Target, Protein LacX (plasmid): MTIELKNEYLTVQFKTLGGQLTSIKDKDGLEYLWQADPEYWNGQAPILFPICGSLRNDWAIYRPQERPFFTGLIRRHGFVRKEEFTLEEVNENSVTFSIKPNAEMLDNYLYQFELRVVYTLNGKSIRTEFQVTNLETEKTMPYFIGAHPAFNCPLVEGEKYEDYSLEFSEVESCSIPKSFPETGLLDLQDRTPFLENQKSLDLDYSLFSHDAITLDRLKSRSVTLRSRKSGKGLRVDFDDFPNLILWSTTNKSPFIALEPWSGLSTSLEEGNILEDKPQVTKVLPLDTSKKSYDITILN

Starting minibinder: MSDEEYIKKYKKSLQRMVDYFEEERDEFSDEIKKLLDKLEDIAKNAKDEKDALEGFVILQELWFKVDEQKRKQ

A model of the two together, with the target as the first chain:
């Protein structure tokens, strides 16, 4: 089911499958969100829960030194992106989706949870708020969450990928970790310099020749995609997220994903105990954890 | 939960993981196959929390060995 929000600047669409964003158009009809061309990639803006990235061998361990002791299968990016969300509410400028676990989810992720996703359209900005509620009365719930919005690049007919750059809100000097596409893991100890006293990054398809770029050491909490020819673009603000993943496919796909993640794939030296995974968010019984990010259109 | 319920759930969970790895058994080294055999035995025969802890230790070794093998390939 498709849901729409509209104001004087933007028309924004969502779908109940995955509770996700599917379209951002300005008043001139320019589409900013990637439209899932299967030649390249058939996703758009999936929500990643209860993990973002991959676990070693797709398995989590829950409290192996305590009782009860269980394991669960959680494939890369978790399981909510493949599920129908409940449409809870549509207001003038907001839409709320929710999901609670089914039996298969509970076999693999031991927690009675509710994930609510609230999209709010104000001016040229779309705010996405993730509200993760622990419905357990006695268990503390570990989770990770990520956004995966992909944007057309180029945005404008006649432009090239290389006409675009990313501008970070601060001057950056940081490295990125080595990744292992064959397992989905990271080596956080084997790093390559990536940004060196620079505030911008010129886009080129070769950036993604080794798959995704993990920016786990940014000082910036805002990044802007913009054409130097048309001036069109967008800004992603991600104050609540420690990591930004840059991604496009290795076969020169006409998009770039700018992905705020609350955690990372399993690193080579860490184990599989979900509660001990670096950057985990823990939610006390009957409590709610909130994280949000914004997309602002620049036209 | 009772000790019996705990062990029953543990064995079910562990058997699912064993089945997951069994799909690729022929691709594993002899060392990994031996670890998987031990894990299969525990999945079928575990009776108490001591057996479950042994299963966890073997599982952790299996996971790191499989990861190591896949990185070399």
């Amino acid at each position: 089911m498709t849901i729409e929000l509209k104001n004087e600047y933007l028309t924004v669409q969502f779908k109940t499958l995955g509770g996700q964003l599917t379209s951002i158009k300005d008043k001139d009809g320019l589409e900013y969100l990637w439209q899932a061309d299967p030649e390249y990639w058939n996703g758009q803006a999936p929500i990643l829960f209860p993990i973002c990235g991959s676990l070693r061998n797709d398995w989590a361990i829950y409290r192996p030194q305590e009782r009860p002791f269980f394991t669960g299968l959680i494939r890369r990016h978790g399981f909510v992106r493949k599920e129908e969300f409940t449409l809870e509410e549509v207001n003038e400028n907001s839409v709320t989706f929710s999901i609670k676990p089914n039996a298969e989810m509970l076999d693999n992720y031991l927690y009675q949870f509710e994930l609510r996703v609230v999209y709010t359209l104000n001016g040229k900005s779309i705010r996405t708020e993730f509200q993760v509620t622990n419905l357990e009365t006695e268990k503390t719930m570990p989770y990770f969450i990520g956004a995966h919005p992909a944007f057309n690049c180029p945005l404008v007919e006649g432009e090239k990928y290389e006409d675009y750059s990313l501008e970070f809100s601060e001057v950056e000097s940081c490295s990125i970790p080595k990744s292992f596409p064959e397992t989905g893991l990271l080596d956080l100890q084997d790093r390559t310099p990536f940004l060196e006293n620079q505030k911008s990054l010129d886009l080129d398809y070769s950036l993604f020749s080794h798959d995704a770029i993990t920016l786990d050491r940014l000082k910036s909490r805002s990044v802007t995609l913009r054409s130097r020819k048309s001036g069109k673009g967008l800004r992603v603000d991600f104050d609540d997220f420690p990591n930004l993943i840059l991604w496009s496919t290795t076969n020169k796909s006409p998009f770039i994903a700018l992905e705020p993640w609350s955690g990372l794939s399993t690193s080579l030296e860490e184990g599989n105990i979900l509660e001990d995974k670096p950057q985990v968010t823990k939610v006390l019984p009957l409590d709610t954890s909130k994280k949000s990010y914004d997309i602002t259109i620049l036209n | 939960m009772s000790d019996e319920e705990y062990i029953k759930k543990y064995k079910k969970s562990l058997q699912r993981m064993v089945d997951y790895f069994e799909e690729e058994r022929d691709e594993f080294s002899d060392e990994i196959k031996k670890l998987l055999d031990k894990l299969e035995d525990i999945a079928k025969n575990a009776k108490d929390e001591k057996d479950a802890l042994e299963g966890f230790v073997i599982l952790q070794e299996l996971w790191f060995k499989v990861d190591e093998q896949k990185r070399k390939q």

All structures and outcomes here come from computation, not from measurement.

## Candidate 1: F56L

Binder F56, in helix 3, rests against target I61 and F69. What does F56L do?

Prediction: The effect is neutral, so the starting design remains the incumbent. Leucine keeps F69 but loses I61, suggesting that a smaller hydrophobic group suffices.

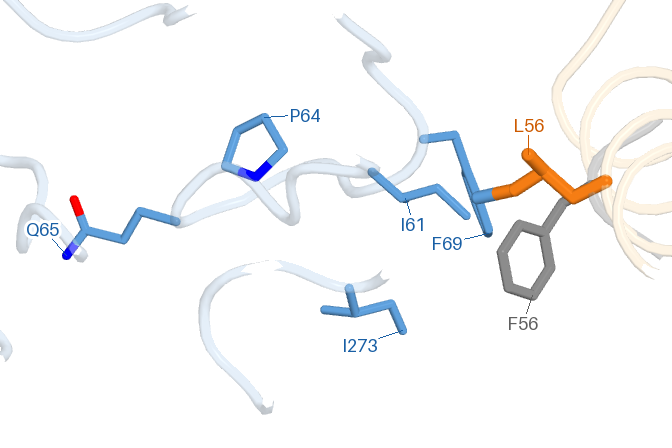
F56L near target I61 and F69, with the old side chain gray, the new one orange and target residues blue. Only one of the repeated predictions is pictured each time, with dashes for its possible hydrogen bonds; the text goes by what most predictions agree on, which may be fewer bonds.

## Candidate 2: M17V

In helix 1, binder M17 packs against target W59 and T71. How does M17V fare?

Prediction: The effect is positive, and this becomes the incumbent. Valine keeps both contacts, while binder R16 gains target W59 and binder Y20 hydrogen-bonds to the target's N57 backbone. The shorter side chain may let the helix settle closer.

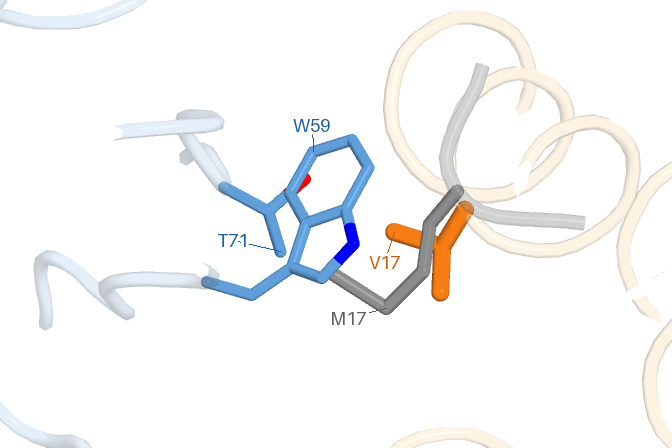
M17V beside target W59 and T71.

## Candidate 3: Y20M

Binder Y20 lies against target W59 and L73 and hydrogen-bonds to D58 and the N57 backbone. What follows from Y20M?

Prediction: The swap has a negative effect and is dropped. Methionine only grazes N57, and binder R16 and W63 each lose a hydrogen bond to the target backbone. A flexible chain probably cannot replace the ring and hydroxyl.

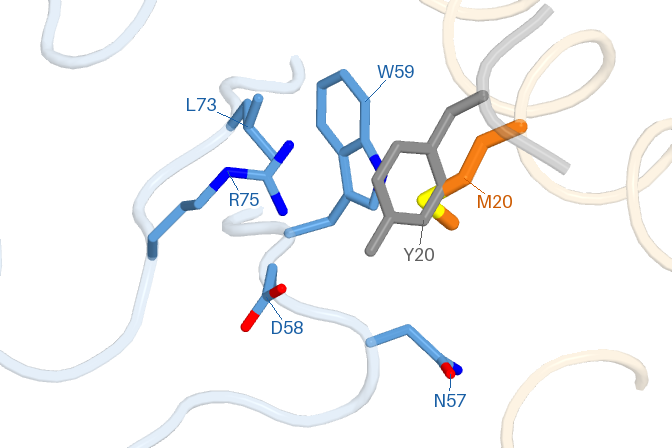
Y20M with target N57, D58, W59 and L73.

## Candidate 4: R71K

Near the binder's C-terminus, R71 packs against target F180 and L268. What happens with R71K?

Prediction: Strongly negative, so arginine stays. No reliable bound arrangement emerges. Since lysine keeps the charge, arginine's reach and flat guanidinium group may be what matters.

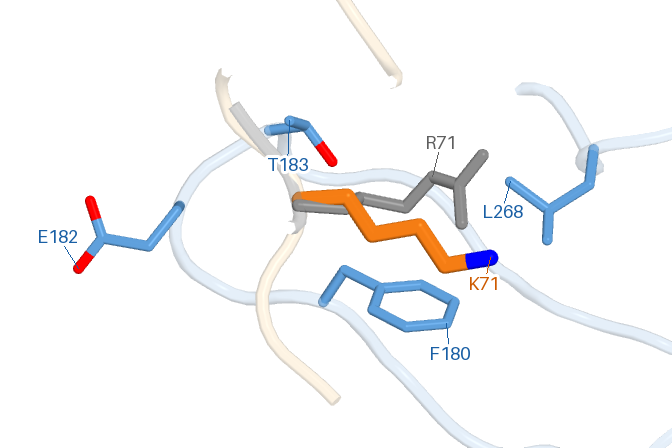
R71K near target F180 and L268.

## Candidate 5: Q60M

Binder Q60, in helix 3, only brushes target I61, G271 and N272. What does Q60M bring?

Prediction: Its effect is negative, and the incumbent stands. Methionine packs against I61, but a polar amide may better suit the neighboring target loop.

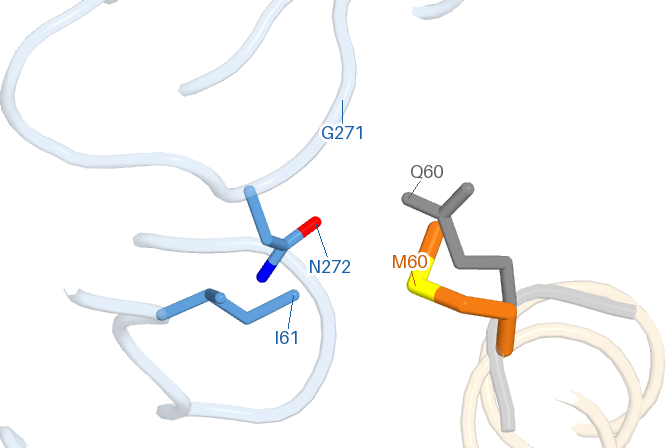
Q60M among target I61, G271 and N272.

## Candidate 6: Y6F

Binder Y6 leans on target R67 and P68 and hydrogen-bonds to the P68 backbone. How does Y6F compare?

Prediction: The effect is negligible, and tyrosine stays. Phenylalanine packs against R67 and F70, so the hydroxyl appears dispensable.

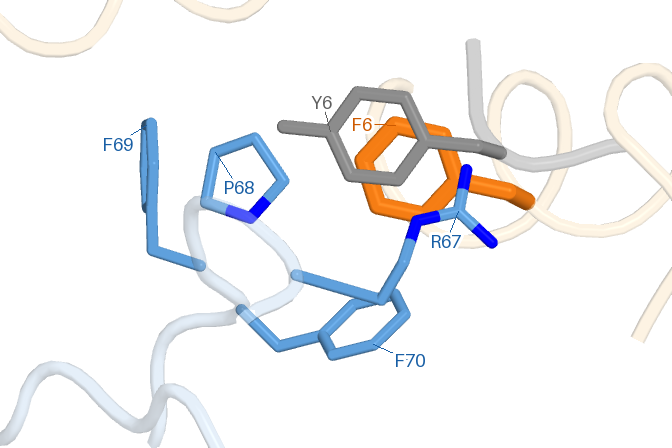
Y6F beside target R67, P68 and F70.

## Candidate 7: K12Y

Binder K12, in helix 1, has no lasting contact with the target. What comes of K12Y?

Prediction: A positive effect makes this the incumbent, carrying M17V+K12Y. Tyrosine hydrogen-bonds to target D107, plausibly because its rigid ring holds the hydroxyl in place.

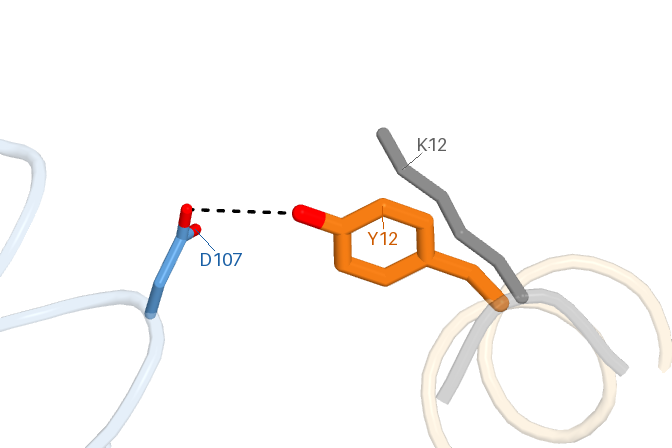
K12Y with target D107.

## Candidate 8: Q60A

Binder Q60 makes glancing contact with target I61, G271 and N272. What is the effect of Q60A?

Prediction: It is negative, and glutamine is retained. Alanine makes no stable contact. With methionine also falling short, the amide seems to contribute more than its light contacts suggest.

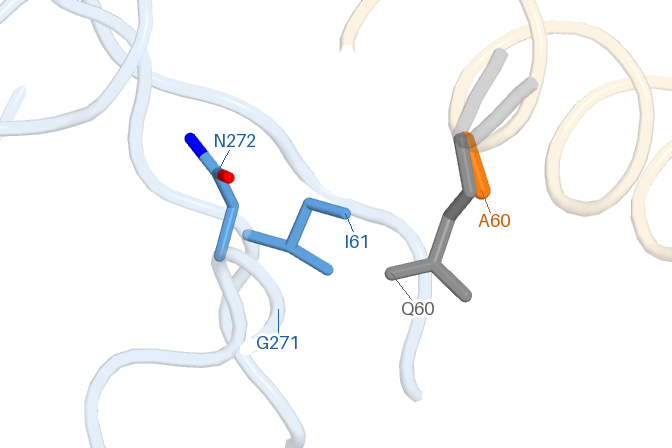
Q60A near target I61, G271 and N272.

## Candidate 9: K50D

Binder K50, in helix 3, makes no steady contact with the target. How does the charge reversal K50D play out?

Prediction: The effect is neutral, leaving the incumbent in place. Aspartate is likewise out of contact, which probably explains the tolerance. Binder M1 gains a backbone hydrogen bond with target R67, without evident benefit.

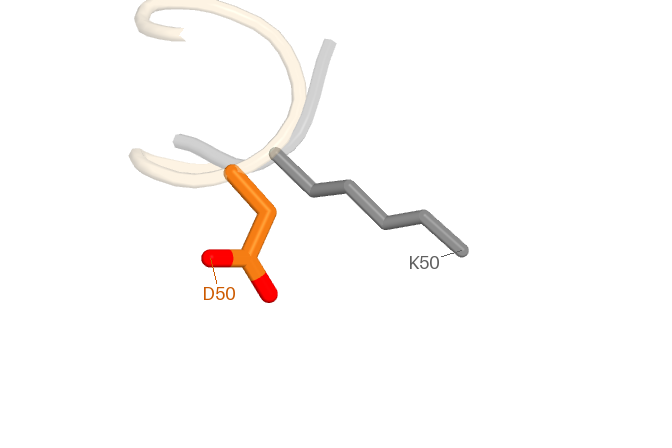
K50D, with no target residue close enough to draw.

## Candidate 10: M1H

At the binder's N-terminus, M1 touches target F70. What does M1H do?

Prediction: There is no appreciable effect, and methionine stays. Histidine just skims target Q65, and binder Y6 stops packing against target P68. These peripheral contacts seem to matter little.

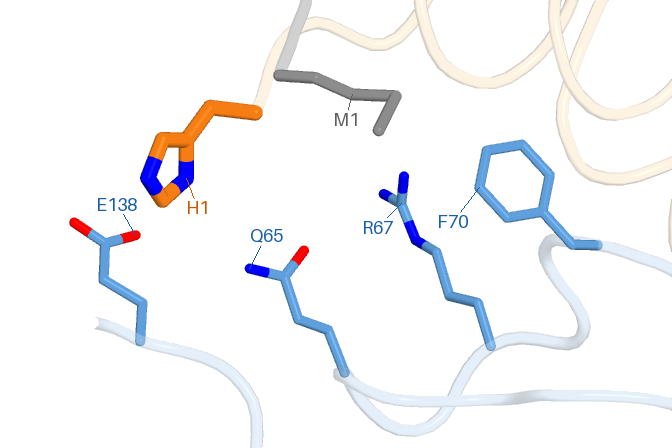
M1H with target Q65, R67 and F70.

## Candidate 11: Y20L

In the incumbent, binder Y20 hydrogen-bonds to target D58 and covers W59 and L73. How does Y20L fare?

Prediction: A large negative effect rules it out. Leucine keeps only W59, although binder S13 gains packing on target T71. As with methionine, hydrophobicity alone appears insufficient.

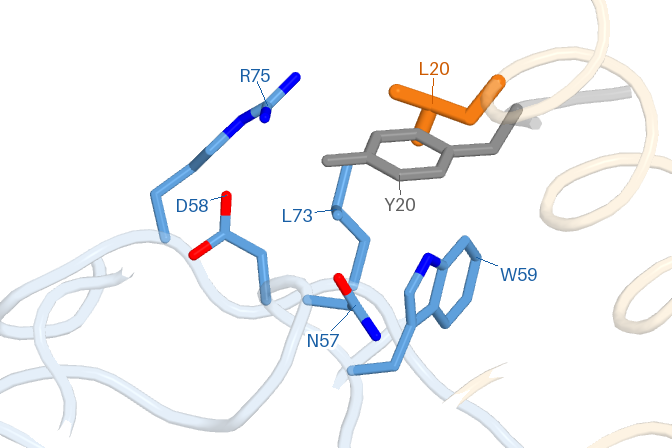
Y20L beside target D58, W59 and L73.

## Candidate 12: V17D

Binder V17 sits against target W59 and T71. What happens with V17D?

Prediction: The effect is sharply negative, and valine stays. The complex cannot be modelled with confidence. Where methionine and valine both fit, a carboxylate probably pays heavily for shedding its water.

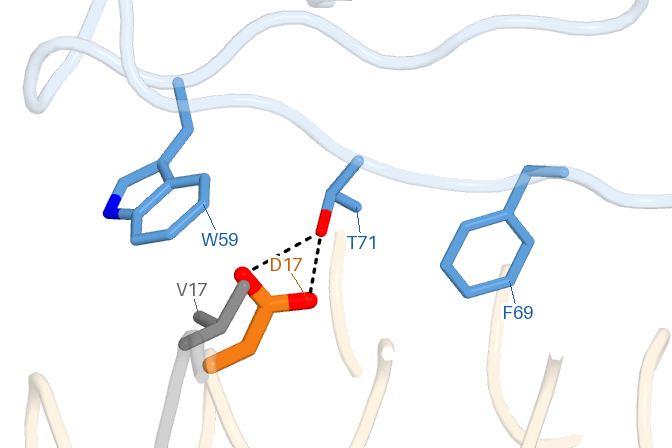
V17D near target W59 and T71.

## Candidate 13: K9W

In helix 1, binder K9 lies along target F70. What follows from K9W?

Prediction: Neutral overall, so the incumbent holds. Tryptophan also packs against F70, and binder S13 gains packing on target T71. However, binder Y12 loses its hydrogen bond to target D107, and binder R71 nears the like-charged target R56. Gains and losses may cancel.

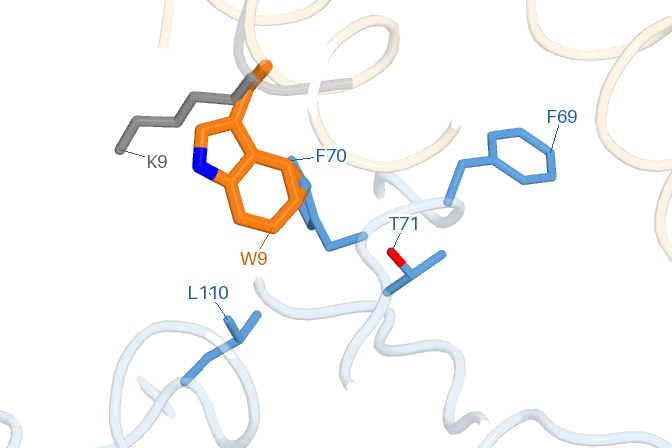
K9W with target F69, F70 and T71.

## Candidate 14: R16E

Binder R16 packs against target W59 and hydrogen-bonds to N108 and the D107 backbone. What does R16E bring?

Prediction: The swap has a strongly negative effect and is discarded. Glutamate scarcely reaches W59, and binder Y12 also loses its bond to D107. Replacing a hydrogen-bond donor with an acid near target D107 probably disrupts this network.

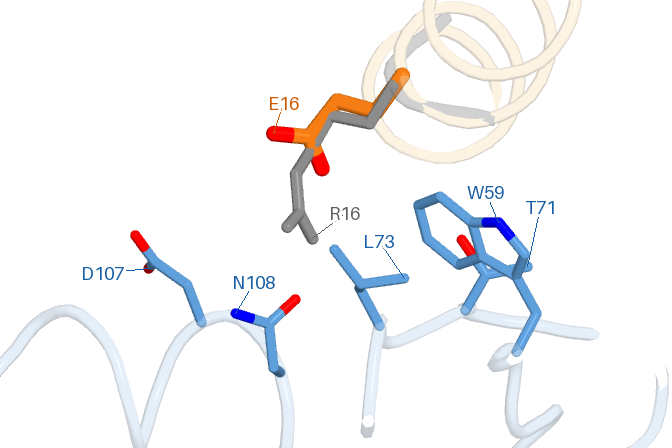
R16E among target W59, D107 and N108.

## Candidate 15: R71W

Binder R71 rests on target F180 and L268. How does R71W compare?

Prediction: Arginine is kept, as the effect is heavily negative. Tryptophan finds no lasting contact. Taken with lysine, this suggests that neither a flat group nor a charge alone replaces arginine.

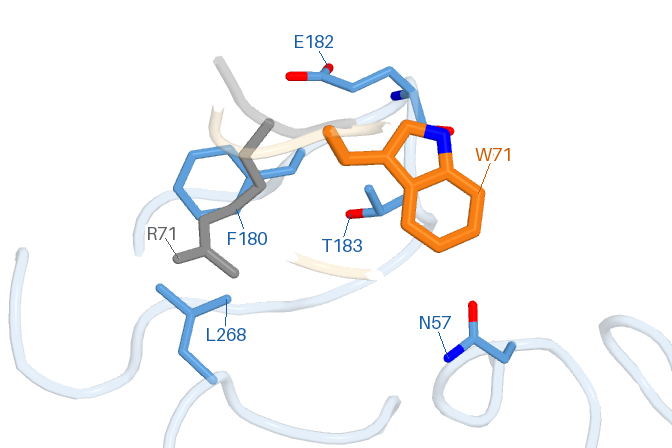
R71W near target F180 and L268.

## Candidate 16: Y20R

Binder Y20 spans target W59 and L73 and hydrogen-bonds to D58. What comes of Y20R?

Prediction: The negative effect is large, and tyrosine remains. Arginine forms a salt bridge with target D58 and hydrogen-bonds to the N57 backbone, but gives up W59 and L73 and approaches the positive R75. Binder F56 gains target P68, while binder S13 and V17 lose contacts with target T71. Every replacement tried lacks the aromatic ring, which may be the common problem.

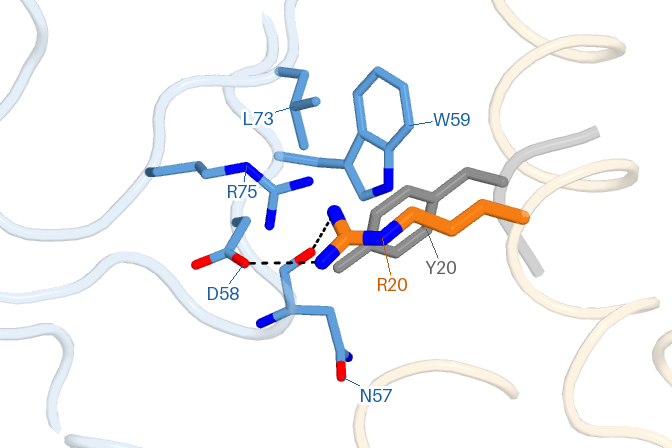
Y20R with target N57, D58, W59, L73 and R75.

## Candidate 17: W63L

In helix 3, binder W63 packs against target R56, W59, I61 and N272 and makes a backbone hydrogen bond with N57. What does W63L do?

Prediction: The effect is strongly positive, giving a new incumbent. Leucine packs against target N57, W59 and N272. Binder Y12, S13 and L59 gain packing on target D107, T71 and I61, respectively. Removing bulk may let both helices seat more snugly.

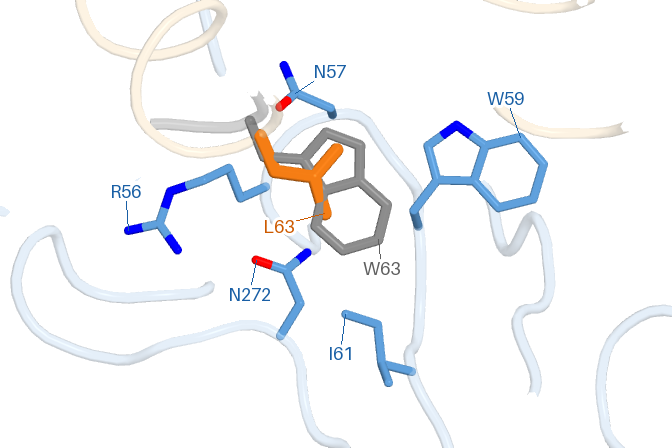
W63L among target N57, W59, I61 and N272.

## What the predictions favor

The best design, M17V+K12Y+W63L, is predicted to bind far better than the start: MSDEEYIKKYKYSLQRVVDYFEEERDEFSDEIKKLLDKLEDIAKNAKDEKDALEGFVILQELLFKVDEQKRKQ

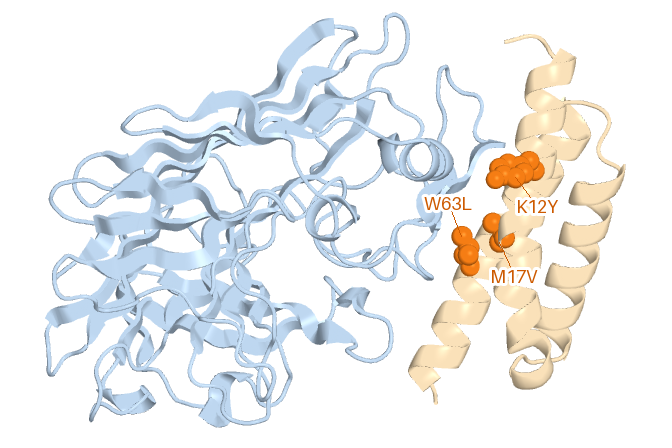
The whole final complex, with the target pale blue, the binder pale orange and side chains that differ from the start as orange spheres.

The predictions favor compact hydrophobic side chains around target W59: valine at binder position 17 and leucine at 63. Beside them, binder position 20 prefers tyrosine, whose ring covers target W59 and L73.

Polar groups matter around this core. Binder Y12 and R16 hydrogen-bond to target D107, with R16 also forming a salt bridge there and reaching N108. Binder Q60 hydrogen-bonds to target N272 in the final model, and binder position 71 favors arginine against target F180 and L268.

Binder positions 1, 6, 9, 50 and 56 tolerate the one swap tried at each. The predictions argue against acids at binder positions 16 and 17, nonpolar replacements for Q60, loss of the ring at 20, lysine or tryptophan at 71, and tryptophan's bulk at 63.